# Nanobody swaps against a UPF0033 domain-containing protein

The target was a UPF0033 domain-containing protein from Planctomycetota.

Target sequence: MSEKIKEIDLTGLKCPMPIVQLAKLMKQLDAGDEFTAFADDPAFCLDVEAWCNKTGHELLELQNDEKRLIAVIKKKEQ

Starting nanobody, numbered sequentially along the chain: QVQLQESGGGLVQAGGSLRLSCAASGQTFDIDFMGWFRQAPGKEREFVALIDFDDDEPYYADSVQGRFTISRDNAETTVYLQMNSLKPEDTAVYYCAAEGITKSSKYIVYLYWGQGTQVTVSS

In silico complex, binder last:
């Protein structure tokens, strides 16, 4: 039974590993799929925004709580 | 758990070469990336190179692109960093890193570090 991923926990990773992992995850997703990524590298905020802008994936939410960064991302259509 | 053992560090003149090795042992089945970071005195640990274990695709920091080559042994969980055209600014402790991933309904990524090996490049 295959399950569609909803979340990926990237805490503990340093630039560029969070973005490299997201790019790899995108190969396993269908267009329009949404998932939540957690990270704690301070660079992730800027890196994920830049990456979504470059690739065309939608950054639906980017929040910072006391412990981590939370990004909700939708794989681009097409 | 994964244990990482680096080797190959040392002192070399500018323009020279060194080859670092990192052997992983333990629960290595879930490792999907291995690579190298480095830390010079008074600086943050910075990315050097990674290799994707699924397709052997390498990734390099801009500062080492074209001079360093990451590779791995297909039969062993061992990665190598060939460092050519070394410069004094490459002086740092080089840390092996391994990234494992648990893939279920939630992907969990975890990172292991080696103890580090000193690379010193004299001018």
């Amino acid at each position: 039974m295959s399950e569609k991923i909803k979340e990926i926990d990237l805490t503990g990773l340093k630039c560029p590993m969070p973005i490299v992992q997201l790019a790899k995850l995108m190969k396993q997703l269908d267009a329009g799929d949404e998932f939540t990524a957690f990270a704690d590298d301070p660079a992730f905020c800027l890196d994920v925004e830049a990456w979504c802008n470059k690739t065309g994936h939608e950054l639906l939410e980017l929040q910072n709580d006391e412990k981590r960064l939370i990004a909700v991302i939708k794989k681009k259509e097409q | 758990q994964v244990q990482l053992q680096e080797s190959g560090g040392g002192l070399v003149q500018a323009g020279g070469s060194l080859r670092l090795s990192c052997a992983a042992s333990g629960q290595t089945f879930d490792i999907d990336f291995m690579g190298w970071f480095r830390q010079a005195p008074g600086k943050e640990r910075e990315f050097v190179a990674l290799i994707d274990f699924d397709d052997d695709e390498p990734y390099y920091a801009d500062s080492v692109q074209g001079r360093f080559t990451i590779s791995r042994d297909n039969a062993e969980t061992t990665v190598y960093l060939q460092m050519n055209s070394l410069k004094p600014e490459d002086t740092a402790v080089y840390y092996c890193a391994a990234e494992g991933i648990t893939k279920s309904s939630k992907y969990i990524v975890y990172l292991y570090w080696g103890q580090g090996t000193q690379v010193t490049v004299s001018s």

All structures and effects on binding here were computed predictions, not measurements.

## CDR2 and the target's helical face

The first step, Asp52Leu, replaced a binder residue that formed a salt bridge with target Lys24. The modelled interface deteriorated sharply, leaving no reliable pose. Leucine cannot pair with a lysine's charge, which probably explained the loss.

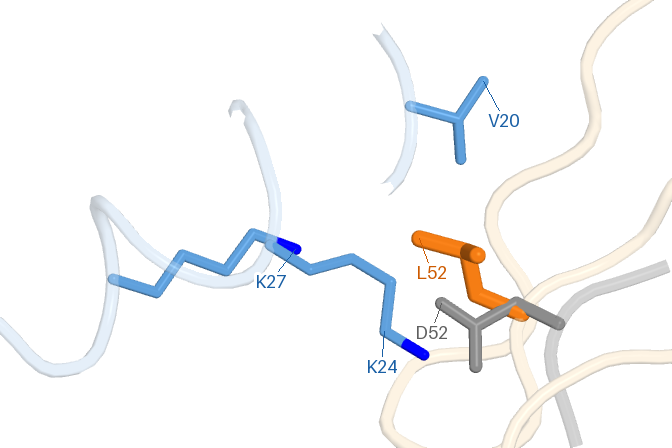
Asp52Leu with target Val20, Lys24 and Lys27, showing the old side chain in gray, the new one in orange and target residues in blue. Dashes in these pictures mark polar contacts in a single prediction; the text counts only contacts that most of the models share.

## CDR3 along the target's N-terminal segment

Next came Ile101Val/Tyr107Ile. Ile101 only grazed target Gln21, while Tyr107 packed against target Ile5, Ile8 and Leu25, hydrogen-bonded to Gln28, and paired its backbone with Glu7 and Asp9. The modelled interface deteriorated. Val101 stayed peripheral, and Ile107 lost target Leu25 and Gln28, though binder Ser105 gained a backbone bond to target Glu7. The swaps' effects could not be separated.

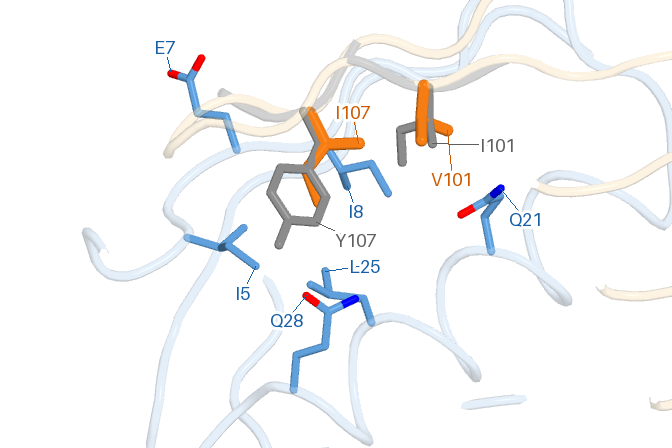
Ile101Val/Tyr107Ile with target Ile5, Glu7, Ile8, Gln21, Leu25 and Gln28.

Ser105Ala changed a residue that brushed target Glu3, Ile5, Lys6 and Glu7. The modelled interface held steady, and the parent (the best design so far) stayed. Alanine touched target Ile5 and Lys6 lightly, and binder Val109 picked up target Leu10. The hydroxyl apparently contributed little.

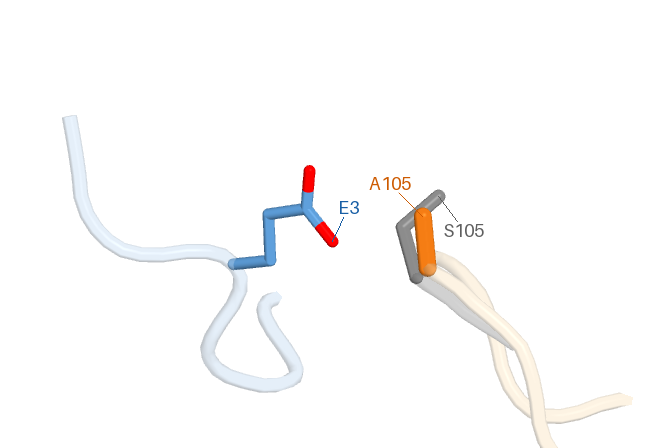
Ser105Ala with target Glu3.

Ser104Gly altered a position with no consistent target contact. The modelled interface improved, making this the new parent. Glycine only skimmed target Glu3 and Ile5, but binder Ser105 gained a backbone hydrogen bond to target Glu7. Glycine allows backbone angles that other residues resist, and may have let the loop settle against the target's strand.

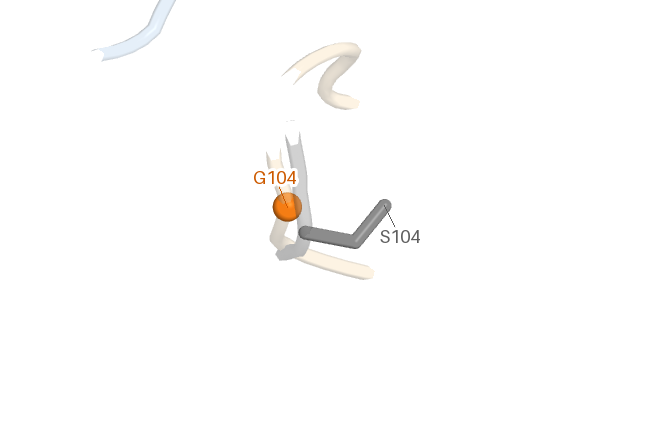
Ser104Gly, with no target residue close enough to draw.

Ser105Ala was then tried on this parent, where the serine's backbone bonded to target Lys6 and Glu7. The modelled interface was essentially unchanged, and serine stayed. Alanine kept both bonds, as expected for contacts that need no side chain.

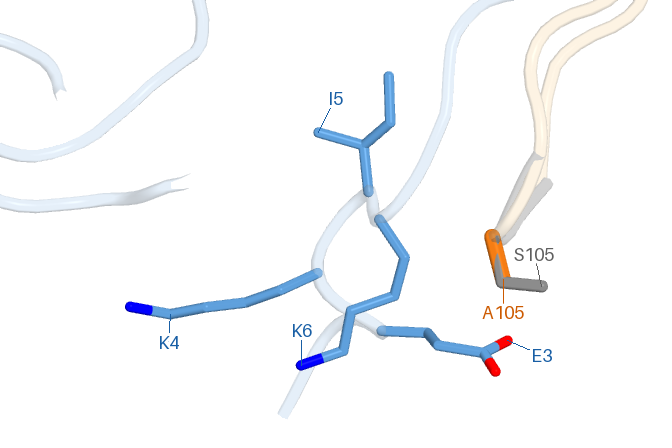
Ser105Ala with target Glu3, Lys4, Ile5 and Lys6.

In Lys106Tyr/Tyr107Ile, the lysine had packed and formed a salt bridge with target Glu7, and the tyrosine had reached target Ile5, Ile8, Leu25 and Gln28. The modelled interface improved, and both swaps were carried forward. Tyr106 lay against target Lys6 and Glu7, while Ile107 kept Ile5, Ile8 and the backbone pairing. Binder Ser105 added contacts with target Lys4 and Lys6, binder Phe37 gained target Lys14, and binder Glu99 lost target Leu13. An aromatic beside a β-branched residue may have suited this strand-like stretch, though neither swap could be credited alone.

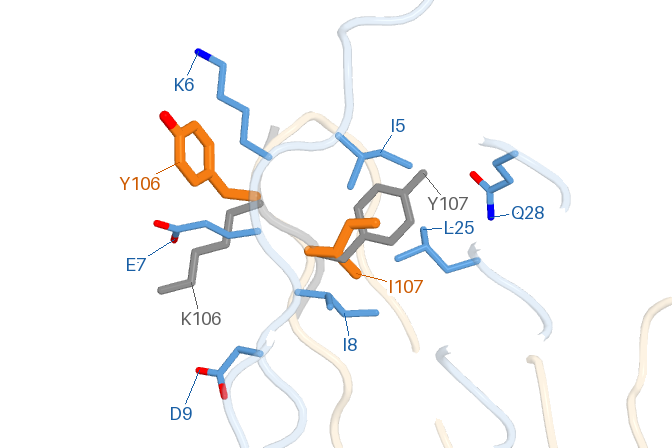
Lys106Tyr/Tyr107Ile with target Ile5, Lys6, Glu7, Ile8, Asp9, Leu25 and Gln28.

Glu99Leu/Tyr106Asp replaced a hydrogen-bond partner of target Gln21 and the ring lying on target Lys6 and Glu7. The modelled interface deteriorated badly, and no dependable pose emerged. Leucine could not make that bond, and aspartate would have put a negative charge beside target Glu7. Either might have been responsible.

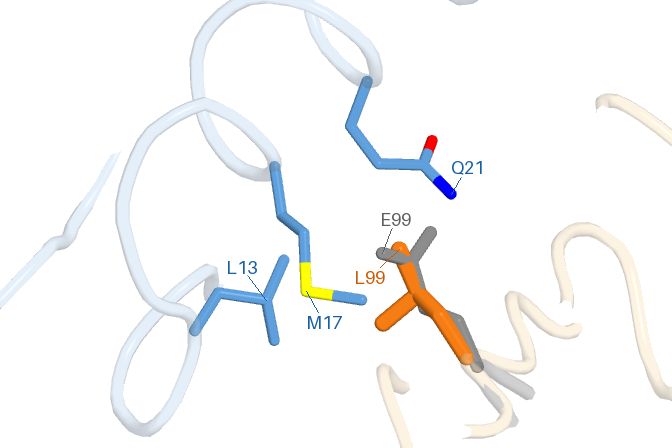
Glu99Leu, laid onto the parent's pose, with target Leu13, Met17 and Gln21.

## Around target Gln21 and Lys24

Asp52Tyr revisited the binder aspartate that packed and paired with target Lys24. Deterioration of the modelled interface was severe, with no trustworthy pose. Both leucine and tyrosine removed the charge and added bulk, suggesting a need for a small acidic residue here.

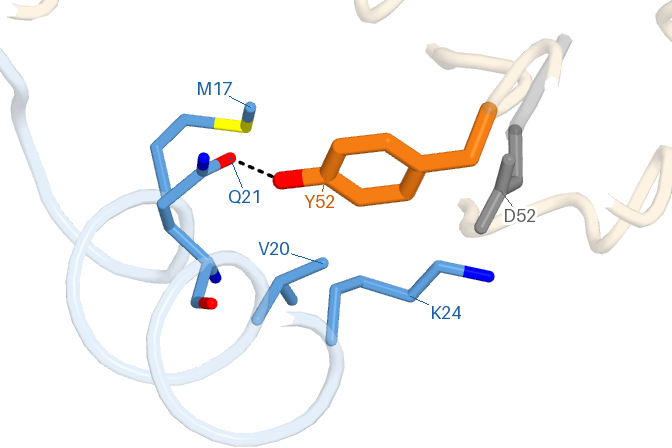
Asp52Tyr with target Met17, Val20, Gln21 and Lys24.

Asp32Tyr changed a CDR1 residue that hydrogen-bonded to target Gln21. The modelled interface deteriorated markedly. Tyrosine packed against target Gln21 and Lys24 without that bond, while binder Phe37 lost target Lys14 and binder Asp54 lost its packing on target Lys24. The ring was probably too large for this polar site.

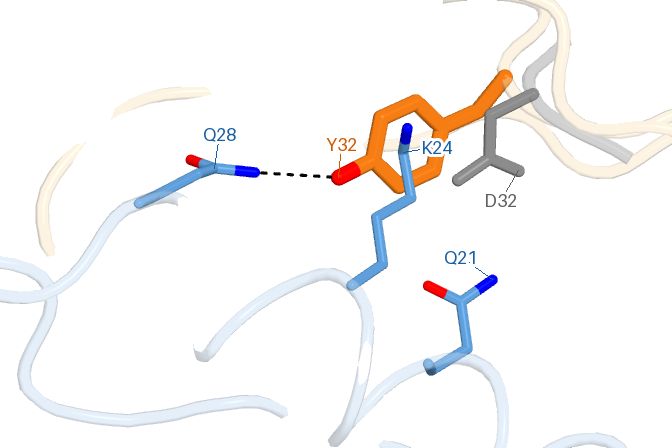
Asp32Tyr with target Gln21, Lys24 and Gln28.

## The CDR3 turn and its partners in CDR1

Gly104Val put a side chain where glycine had just brushed target Ile5. The modelled interface deteriorated so far that no pose was credible. Valine's branching restricts the backbone, which fitted the idea that this turn needed glycine's freedom.

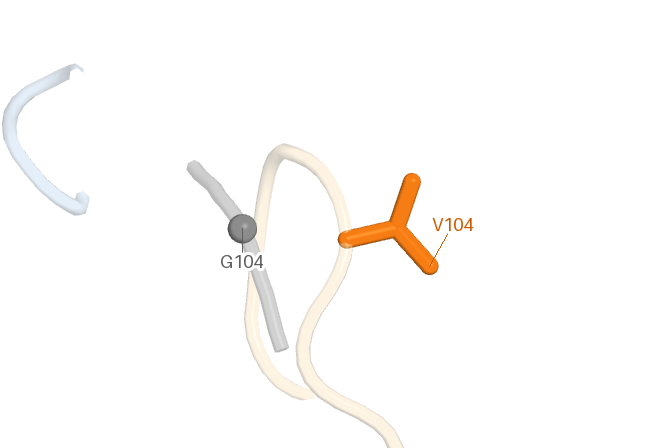
Gly104Val, with no target residue near enough to draw.

Asp32Tyr/Tyr106Trp changed the binder's partner for target Gln21 and its ring over target Lys6 and Glu7. A steep deterioration of the modelled interface followed, with no convincing pose. Asp32Tyr had been very costly alone, so the step said little about tryptophan.

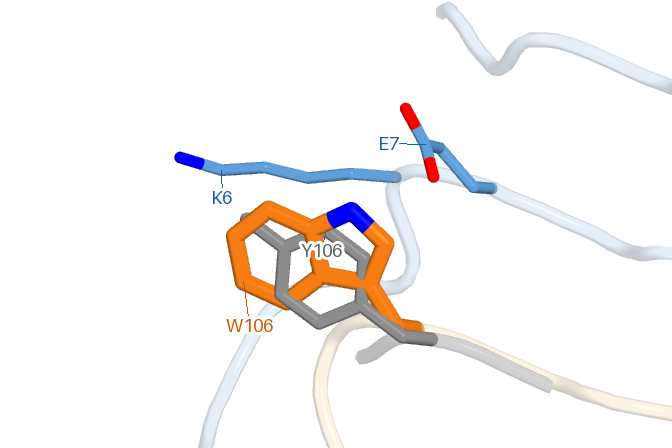
Tyr106Trp with target Lys6 and Glu7.

In Gly104Asn/Ser105Met, the glycine had grazed target Ile5, and the serine had bonded to the backbone of target Lys4, Lys6 and Glu7 and packed on Lys6. The modelled interface deteriorated. Asn104 remained marginal, while Met105 packed against target Glu3 and Lys6 and kept the backbone pairing but lost the Lys4 bond. Binder Glu99 gained target Met17. Losing either glycine or the hydroxyl could have accounted for the result.

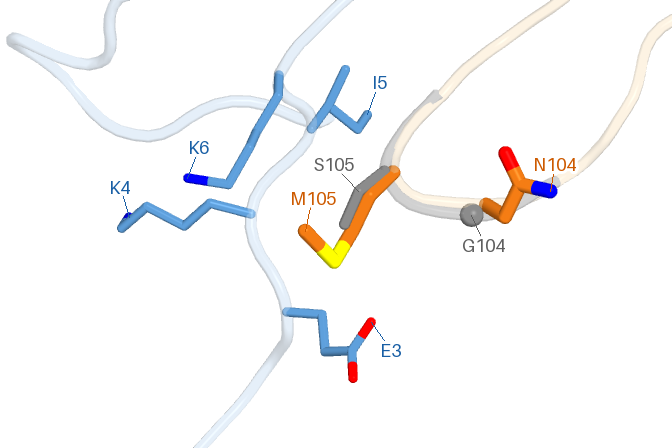
Gly104Asn/Ser105Met with target Glu3, Lys4, Ile5 and Lys6.

Asp32Asn neutralized the residue bonded to target Gln21. The modelled interface came out about level, so the parent stayed. Asparagine hydrogen-bonded to target Gln21 and Lys24 and packed on the latter, while binder Glu99 traded its Gln21 bond for packing on target Met17. Size and hydrogen bonding seemed to matter more than charge at position 32.

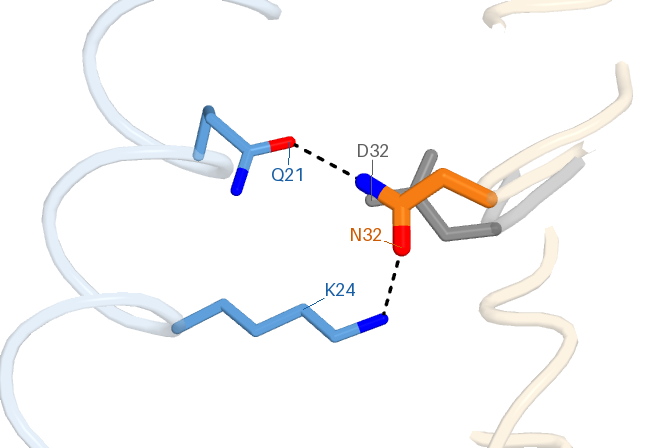
Asp32Asn with target Gln21 and Lys24.

Phe33Met/Tyr106Gly removed two rings, one resting on target Val20 and Lys24, the other on target Lys6 and Glu7. The modelled interface deteriorated heavily. Met33 packed against target Val20 and Gln21, but Gly106 scarcely reached Glu7, and binder Ser105 lost its bonds to target Lys4 and Lys6. This pointed to a loosened CDR3, although methionine's share was unknown.

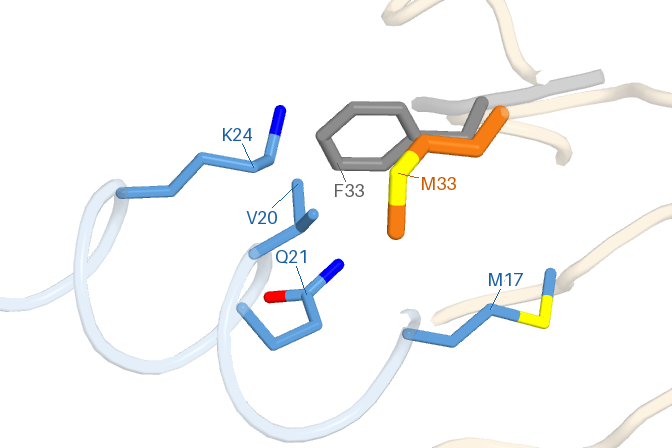
Phe33Met with target Met17, Val20, Gln21 and Lys24.

Phe33Val changed only the ring on target Val20 and Lys24. Here the modelled interface improved, and the variant became the parent. Valine kept just Lys24. Binder Asp32, Leu50 and Glu99 gained packing on target Lys24, Pro16 and Met17, respectively, while binder Asp54 lost its packing on Lys24. A smaller side chain may have let its neighbours sit closer to the helix.

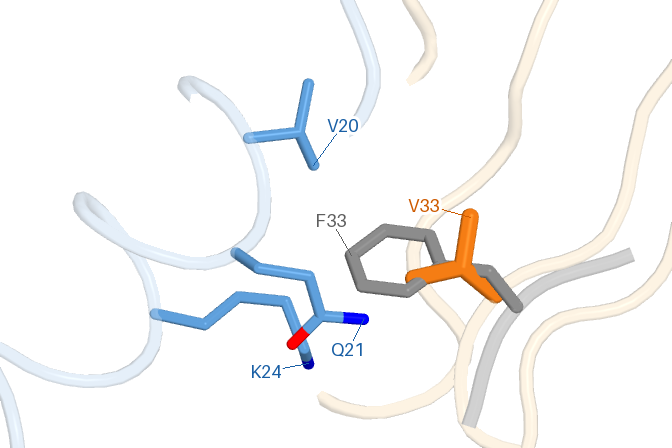
Phe33Val with target Val20, Gln21 and Lys24.

## Hydrophobic contacts of CDR3

Leu111Asn replaced a binder residue packed against target Leu13 and Met17. The modelled interface deteriorated. Asparagine kept only Leu13, and nearby packing shifted, with binder Val33 reaching target Met17 and binder Leu50 taking over target Val20 from binder Tyr59. A polar amide was probably a poor match for this greasy patch.

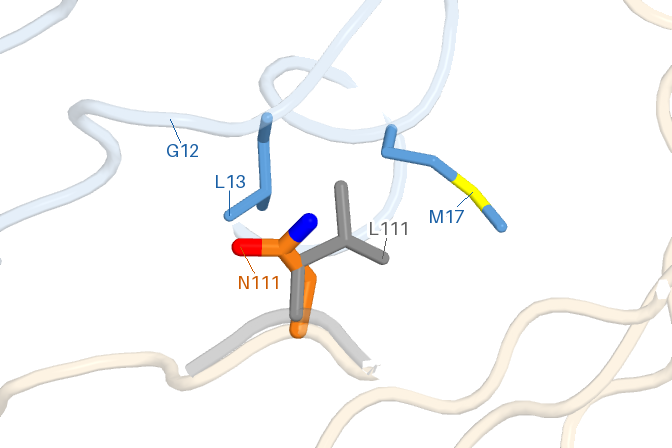
Leu111Asn with target Gly12, Leu13 and Met17.

Ile107Tyr restored the starting residue where isoleucine packed on target Ile5 and Ile8 and paired with the backbone of Glu7 and Asp9. The modelled interface deteriorated greatly. Tyrosine kept those contacts and regained target Leu25 and Gln28, but binder Ser105 lost its bonds to target Glu3 and Lys4, and binder Tyr106 lost target Lys6. The larger ring may have displaced the loop. Isoleucine was clearly favored in this parent, but its earlier showing alongside Ile101Val suggested that context could matter.

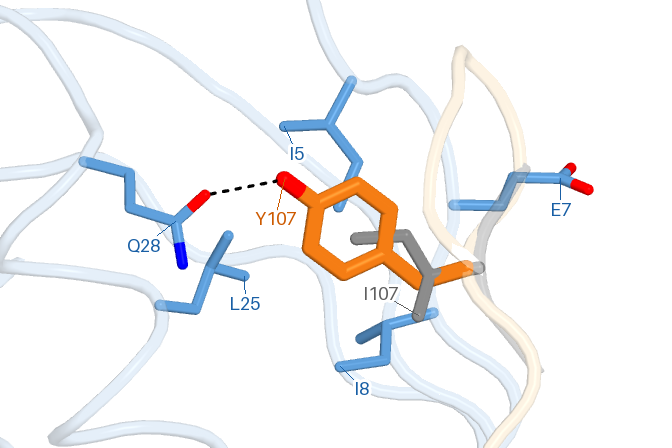
Ile107Tyr with target Ile5, Glu7, Ile8, Leu25 and Gln28.

## What the target wants from a binder

The best design carried Phe33Val/Ser104Gly/Lys106Tyr/Tyr107Ile. Its modelled interface was confidently predicted and much improved over the start.

Final sequence: QVQLQESGGGLVQAGGSLRLSCAASGQTFDIDVMGWFRQAPGKEREFVALIDFDDDEPYYADSVQGRFTISRDNAETTVYLQMNSLKPEDTAVYYCAAEGITKGSYIIVYLYWGQGTQVTVSS

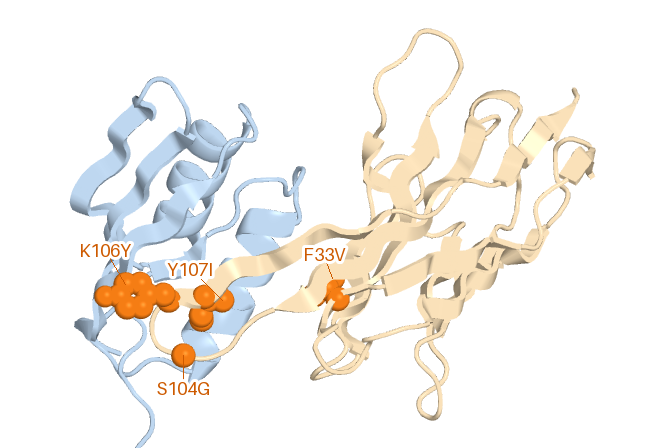
The whole final complex, with the target in pale blue, the binder in pale orange and side chains that differ from the start as orange spheres.

The predictions favored a CDR3 whose backbone paired with target Lys6, Glu7 and Asp9 through binder positions 105, 107 and 109. That arrangement did best with glycine at 104, a small residue at 105, tyrosine at 106 and isoleucine at 107.

On the helical face, they favored binder Asp52 against target Lys24, a small hydrogen-bonding residue at 32 for target Gln21, and compact valine at 33. Binder Glu99 also bonded to target Gln21, but was never changed alone. The target's Leu13, Pro16 and Met17 patch was covered by binder Phe37, Phe47, Leu50 and Leu111. Of these only Leu111 was tested, and it outperformed asparagine.

The predictions argued against bulky neutral residues at 52, tyrosine at 32, valine at 104, asparagine at 111, and tyrosine at 107 beside Tyr106. Extra contacts at a swapped position were a poor guide when its neighbours lost theirs.